# Shaping a minibinder against chloramphenicol phosphotransferase

The target is chloramphenicol phosphotransferase from Bacillales.

Target sequence: MEKGKIILLNGVSSSGKSTLSRELVAVLPHYFHFSIDDYDYIIEKMEDRQEGKLIPIPTEYYFHRNIAMFSNSGVNLVVDHILHDQLTLKDWFEVLNGYPVFYVGVHCPVEELARRELARGDRRIGQSKEQLLFVHQNDEVYDVEVNTFIEQRSDCVNKIIQKLNVKAF

Starting binder: SRLTAAELLRLFEGSGRDIIATVRLFRRMRRKGRVGRSFEADLRAAQRAARAPRTIEFLALVHAVDTGSPAFFRYVESQR

A model of the two together, with the target as the first chain:
């Protein structure tokens, strides 16, 4: 059975990954958006923080293994993720080794990230800057890189699609 | 809502002092940007006040995650 394709969007909070992911699935008719934020929501609903009933396994553990499960069953994904520390990065490559992954680096200048954080109002100011201390700093190899501030979003999508069409994976 | 150091300590006690589960919750909230602005100062105060060995160990591992140290990763590996 042919494995489902995986388009990984890796970028910090407020970099535009979620919006870019939604636009990609709108033009890729057999791809589904799969987000670590949605998986966090599942975990958080299962836990009871007031009673200290916590799941002792990181969200990323389940998230990566579910990506593999979708791929093993022939389902294509746009994966909306942040490889935010060494544990997450190591587990990603251990689990997804041998899977058909297309890597997208999603960039945004630090000043624009700060502006987006202020506009959102629901996240800590400086979160994206802290994440940039790790994300994109580990010799990550991307098939394509986009900048959601310098490029229009439609141009980001077209750039990804163009590179996707020429890559045999 | 943003996670405070006081809330984190309450979660630690309420979980039966489960270090791994509670540090992993902190790690998740940190990734989501839902940690309070005074967290670092409050963590240092909690570290100065802690007397129980397991609480001292817990707070050190929270500090390791907050500063990007691999100590929590190594702790988890040692428990396997």
């Amino acid at each position: 059975m042919e494995k489902g394709k995986i388009i990984l969007l890796n970028g910090v909070s407020s970099s535009g990954k979620s919006t870019l992911s939604r636009e990609l699935v709108a033009v890729l008719p057999h791809y589904f958006h799969f987000s670590i934020d949605d998986y966090d929501y599942i975990i958080e609903k299962m836990e009871d923080r007031q009673e200290g009933k916590l799941i002792p396994i990181p969200t990323e553990y389940y998230f990566h293994r579910n990506i593999a499960m979708f791929s093993n069953s022939g389902v294509n994904l746009v994966v909306d993720h942040i490889l935010h520390d060494q544990l997450t990065l190591k587990d990603w490559f251990e689990v997804l080794n041998g899977y058909p992954v297309f890597y997208v680096g999603v960039h945004c200048p630090v000043e624009e990230l700060a502006r987006r954080e202020l506009a959102r109002g629901d996240r800590r100011i400086g979160q994206s800057k802290e994440q940039l201390l790790f994300v994109h700093q580990n010799d990550e190899v991307y098939d394509v890189e986009v900048n959601t501030f310098i490029e229009q979003r439609s141009d980001c999508v077209n750039k990804i699609i163009q590179k996707l069409n020429v890559k045999a994976f | 809502s943003r996670l405070t150091a006081a809330e984190l300590l309450r979660l630690f006690e309420g979980s039966g002092r489960d270090i791994i589960a509670t540090v992993r919750l902190f790690r998740r909230m940190r990734r989501k940007g839902r940690v309070g602005r005074s967290f670092e100062a409050d963590l240092r105060a909690a570290q100065r006040a802690a007397r129980a060995p397991r609480t001292i160990e817990f707070l050190a591992l929270v500090h390791a995650v907050d500063t990007g140290s691999p100590a929590f990763f190594r702790y988890v590996e040692s428990q396997r």

All structures and outcomes here are computed, so statements about binding describe the quality of a predicted interface and rest on no experiment.

## Helices 1 and 2 and the loop beyond

What happens with L11→T, in the binder's first helix, where leucine rests against the target's R49? Predicted affinity increases greatly, and this variant becomes the incumbent, the best design so far and the base for the next mutation. Threonine hydrogen-bonds to the backbone of target R49 and touches L54, while binder S15 meets target G52. A small polar side chain probably lets the helix settle against this stretch of the target.

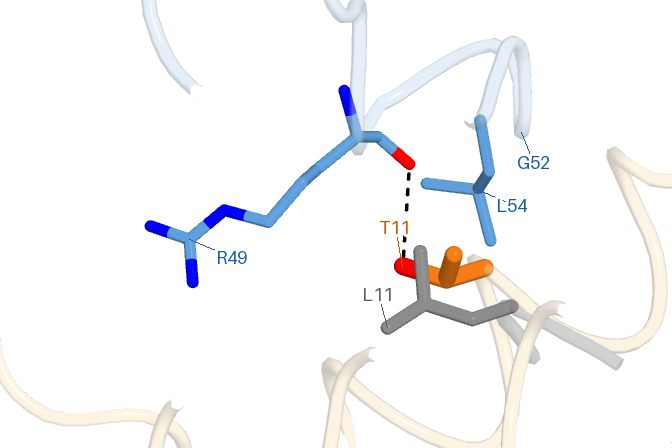
L11→T, with the old side chain in gray, the new in orange, and target R49, G52 and L54 in blue. Dashes in these pictures mark polar contacts in a single prediction; the text follows the consensus of the predictions, so the two can differ.

Does reversing a charge with R37→E matter, at a binder loop position with no lasting target contact? Predicted affinity is essentially unchanged, and the incumbent stays. Glutamate finds no steady partner either, which likely explains the indifference.

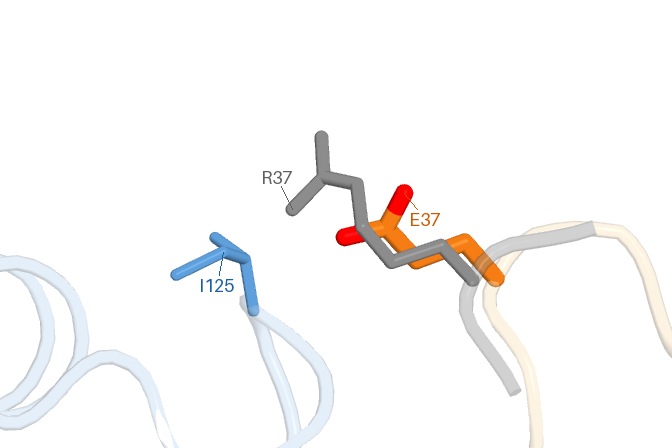
R37→E, shown with target I125.

How does R24→K fare in helix 2, where arginine hydrogen-bonds to the backbone of target P56 and leans on P58? The variant is predicted to bind about as well and is not kept. Lysine forms a salt bridge with target E47, bonds to the backbone of I55 and lies along P56, I57 and P58. One set of interactions seems to replace another of similar worth.

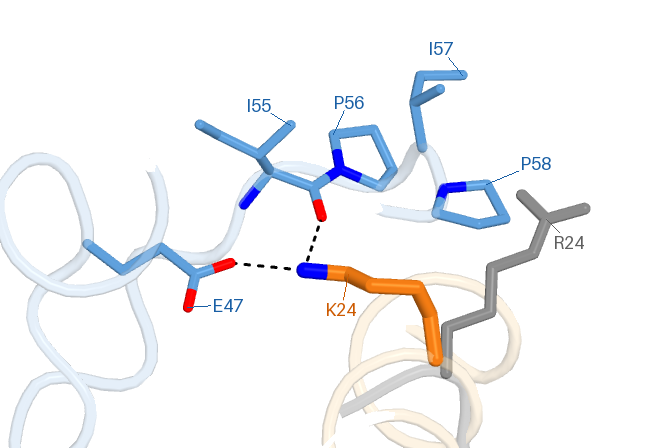
R24→K beside target E47, I55, P56, I57 and P58.

What about T11→E, replacing the threonine that bonds to the backbone of target R49 and touches L54? This step is expected to reduce affinity, so threonine stays. Glutamate makes a salt bridge with target R49 but gives up the backbone bond and the L54 contact. An exposed charge pair, competing with water, may be worth less than threonine's close fit.

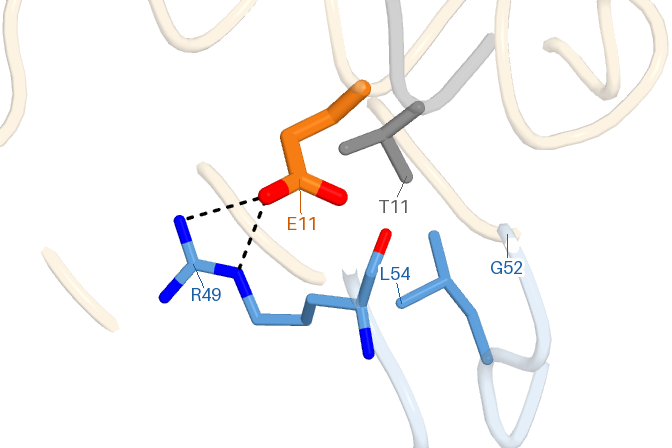
T11→E with target R49, G52 and L54.

Binder L25, in helix 2, lies against target R49 and L54, so what does L25→T do? Predicted affinity decreases sharply, and the mutation is dropped. Threonine only grazes those residues, suggesting that it is too short to fill the space leucine occupies.

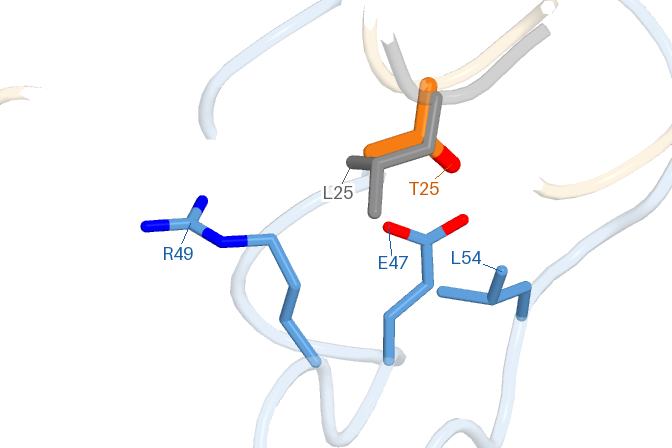
L25→T near target E47, R49 and L54.

## Helix 5 and the turn after helix 2

What comes of F73→Y, which adds a hydroxyl to the helix 5 ring that touches target L87? No appreciable change in affinity is predicted, and phenylalanine remains. Tyrosine keeps the same contact, and its hydroxyl appears to add nothing. Elsewhere, the backbone bond from binder G33 to target R124 disappears.

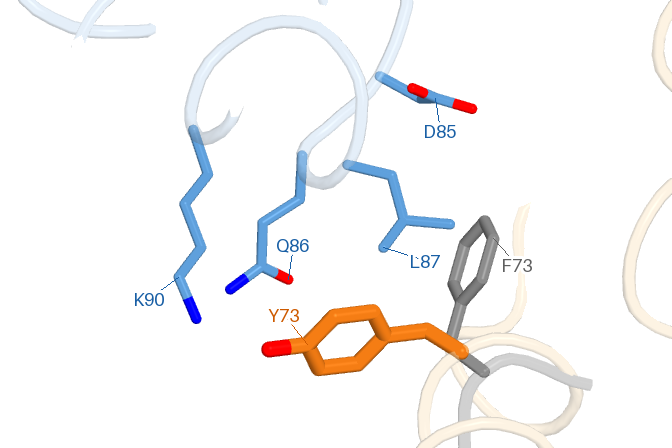
F73→Y with target D85, Q86, L87 and K90.

In the incumbent, G33 sits just past helix 2 and bonds backbone to backbone with target R124. What follows from G33→E? It is predicted to impair binding severely and is set aside. The binder cannot be placed reliably, so there are no new contacts to interpret. The turn may need glycine's unusual backbone freedom, or may lack room for a side chain.

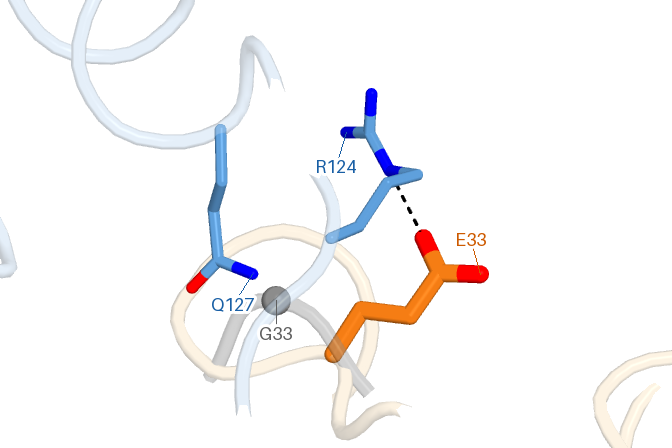
G33→E, shown with target R124 and Q127.

## The middle of helix 2

How does the design respond to L25→A, at the leucine that meets target R49 and L54? It is predicted to bind much worse, and leucine is retained. Alanine still touches target L54 but no longer reaches R49. Since nonpolar alanine and polar threonine both fall short, lost bulk is the likelier common cause.

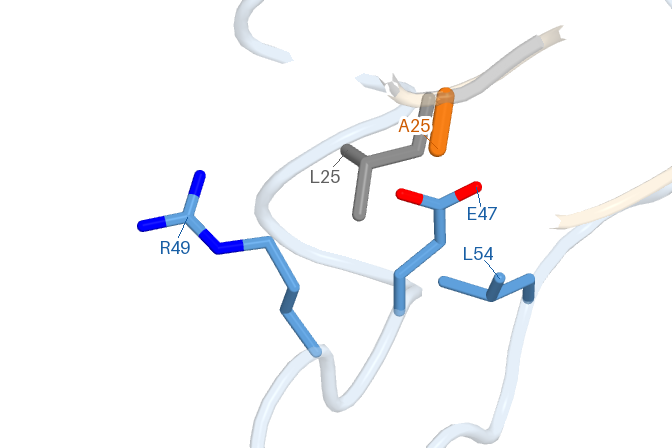
L25→A near target E47, R49 and L54.

What does R24→Y bring, in place of the arginine that bonds to the backbone of target P56 and contacts P58? The mutation is expected to enhance affinity, and it joins T11 in a new incumbent. Tyrosine forgoes the hydrogen bond and spreads over target P56, I57 and P58. Aromatic rings often stack well on prolines, which plausibly suits this loop.

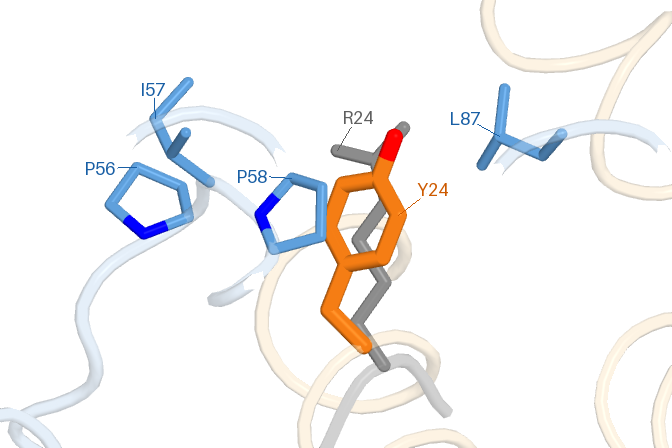
R24→Y with target P56, I57, P58 and L87.

With that tyrosine covering target P56, I57 and P58, what is the effect of Y24→L? Predicted affinity decreases steeply, so tyrosine stays. Leucine touches the same residues, but binder T11 and S15 lose their hold on target R49, L54 and G52. A branched side chain may seat the binder differently from a flat ring.

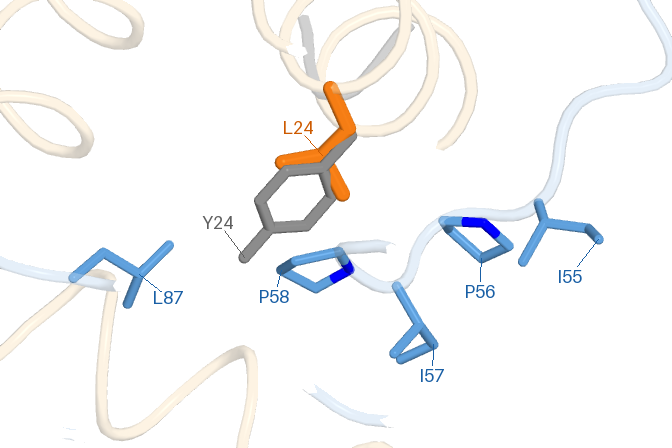
Y24→L beside target I55, P56, I57, P58 and L87.

And Y24→I, at the same tyrosine over target P56, I57 and P58? This variant is predicted to bind far worse than the incumbent and is discarded. Isoleucine also preserves the local contacts while those of binder T11 and S15 vanish. Hydrophobicity alone seems insufficient here, and reach and shape probably count too.

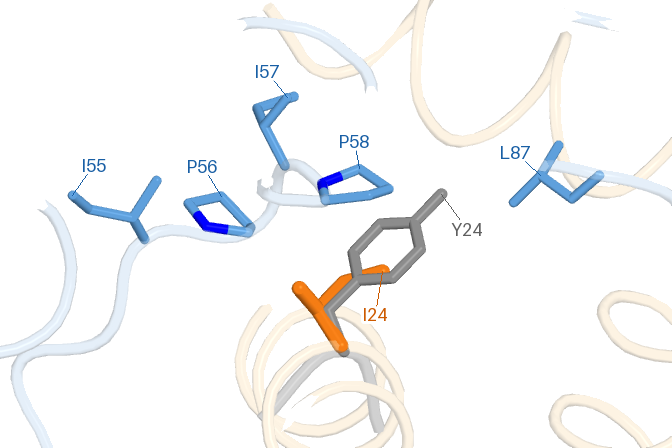
Y24→I beside target I55, P56, I57, P58 and L87.

Binder R27 forms salt bridges with target E60 and D85, rests on H84 and hydrogen-bonds to T88. Where does R27→Q lead? A large decrease in affinity is predicted, and arginine is kept. Glutamine manages only a hydrogen bond to target D85. Being shorter and neutral, it presumably cannot span this acidic patch or balance its charge.

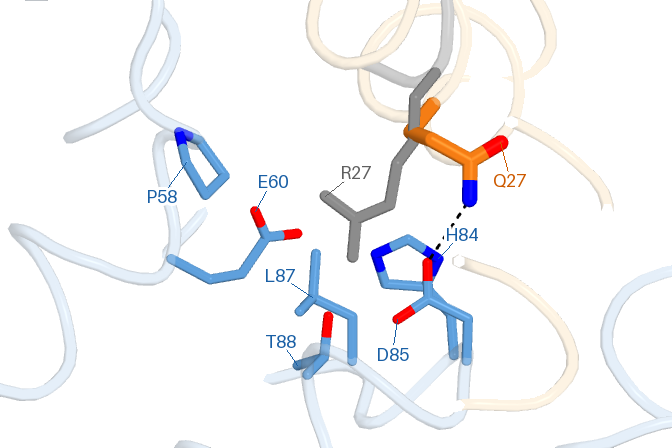
R27→Q among target P58, E60, H84, D85, L87 and T88.

## Facing the target's R123 and R124

What happens with R2→L, in the binder's N-terminal strand, where arginine only brushes target R123 and R124? The step is predicted to impair binding and is not carried forward. The new residue's backbone hydrogen-bonds to target R49, as does that of binder S1, while binder T11 and S15 lose their contacts. The terminus may be competing with helix 1 for the same site.

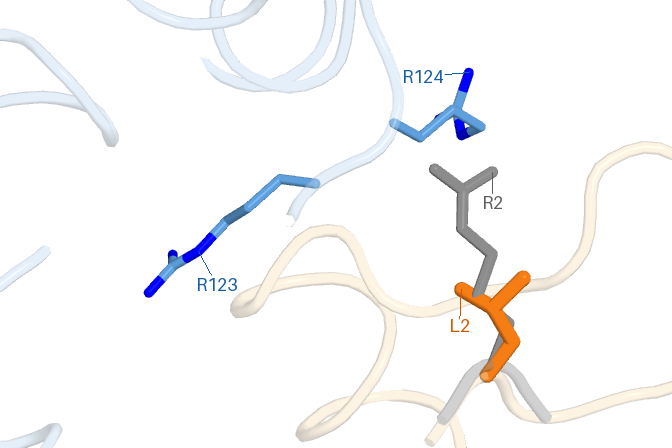
R2→L, shown with target R123 and R124.

How does G33→Q fare, putting a neutral side chain on the glycine whose backbone pairs with target R124? It is expected to reduce affinity greatly, leaving the incumbent in place. No trustworthy arrangement of the complex emerges, so glutamate's negative charge is unlikely to be the whole problem at this position.

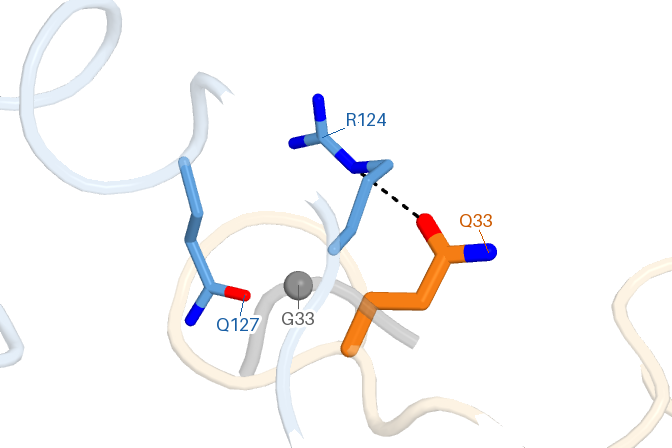
G33→Q with target R124 and Q127.

What of a positive charge, G33→K, at that same backbone link to target R124? Predicted affinity decreases drastically, and glycine stays. Again the binder's placement is too uncertain to read contacts from. Acidic, neutral and basic replacements behave alike, which points toward crowding or backbone geometry.

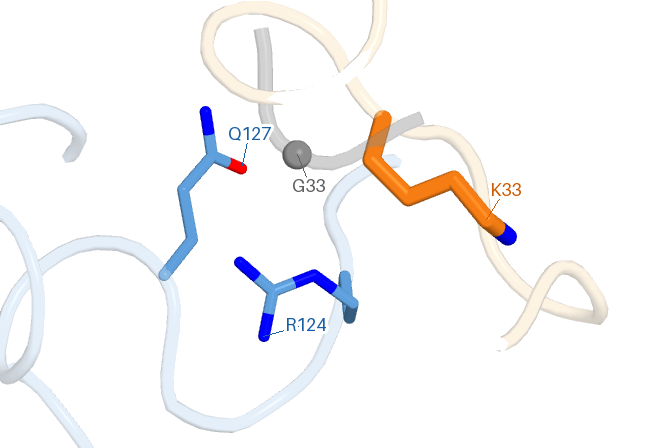
G33→K with target R124 and Q127.

## Along helices 2 and 5

Binder R28 lies against target D40 and forms salt bridges with E44 and E47. What does R28→S do? The variant is predicted to bind much worse and is rejected. Serine merely skims target T59, and binder T11 and S15 disengage. Binder R34 picks up a salt bridge with target E44, but apparently cannot stand in for a long, positive side chain at position 28.

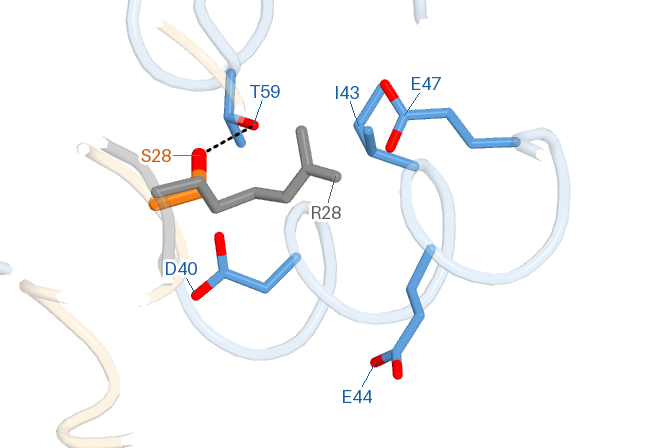
R28→S among target D40, I43, E44, E47 and T59.

What results from F73→W, enlarging the ring that touches target L87? Predicted affinity decreases, so phenylalanine is retained. Tryptophan still meets target L87, and the local contacts do not explain the result. The bigger ring may shift the binder, since its T11 loses the bond to target R49 and its R30 the salt bridge with target E130.

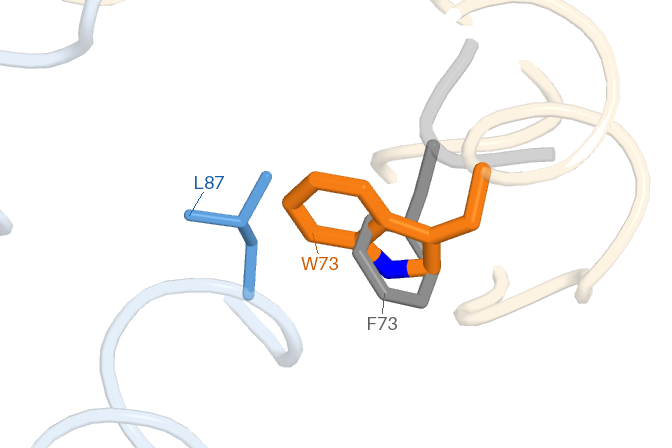
F73→W beside target L87, with the old binder laid onto the new pose.

Does T22→V make a difference, at a helix 2 threonine that scarcely reaches target L54? Affinity is expected to stay about level, and the incumbent stands. Valine swaps a hydroxyl for a methyl group and makes fuller contact with target L54, seemingly too small a gain to matter.

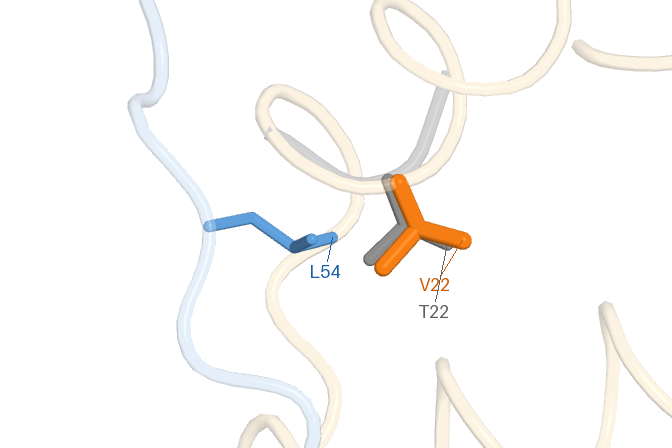
T22→V next to target L54.

## The interface as a whole

The best design carries L11→T and R24→Y. It is predicted to bind far better than the starting binder, and its interface is modelled with confidence.

Final binder: SRLTAAELLRTFEGSGRDIIATVYLFRRMRRKGRVGRSFEADLRAAQRAARAPRTIEFLALVHAVDTGSPAFFRYVESQR

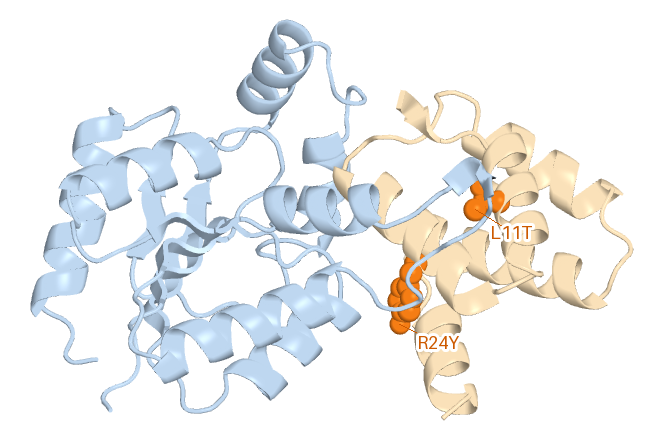
The final complex, with the target in pale blue, the binder in pale orange and the side chains that differ from the start as orange spheres.

The predictions favor a binder whose second helix offers long, positive side chains to the target's acidic surface. Binder R27 pairs with target E60 and D85, and binder R28 with target E44 and E47. Binder R30, R31 and K32 add further salt bridges, though no step tests them.

Along the target's stretch from R49 to P58, the predictions favor close fit: a small hydrogen-bonding threonine at binder position 11, an aromatic tyrosine over the prolines at 24, and a full-sized leucine at 25. They also favor glycine at 33, against target R124, and accept phenylalanine or tyrosine at 73, against target L87. The mutations tried at binder positions 22 and 37 make little difference.

They disfavor shorter, neutral replacements for binder R27 or R28, smaller residues at 25, leucine or isoleucine at 24, and long side chains of any charge at 33. Glutamate at 11, leucine at 2 and tryptophan at 73 carry smaller predicted costs. Several of these mutations keep their local contacts while helix 1 loses some of its own, so each substitution is best judged across the whole interface.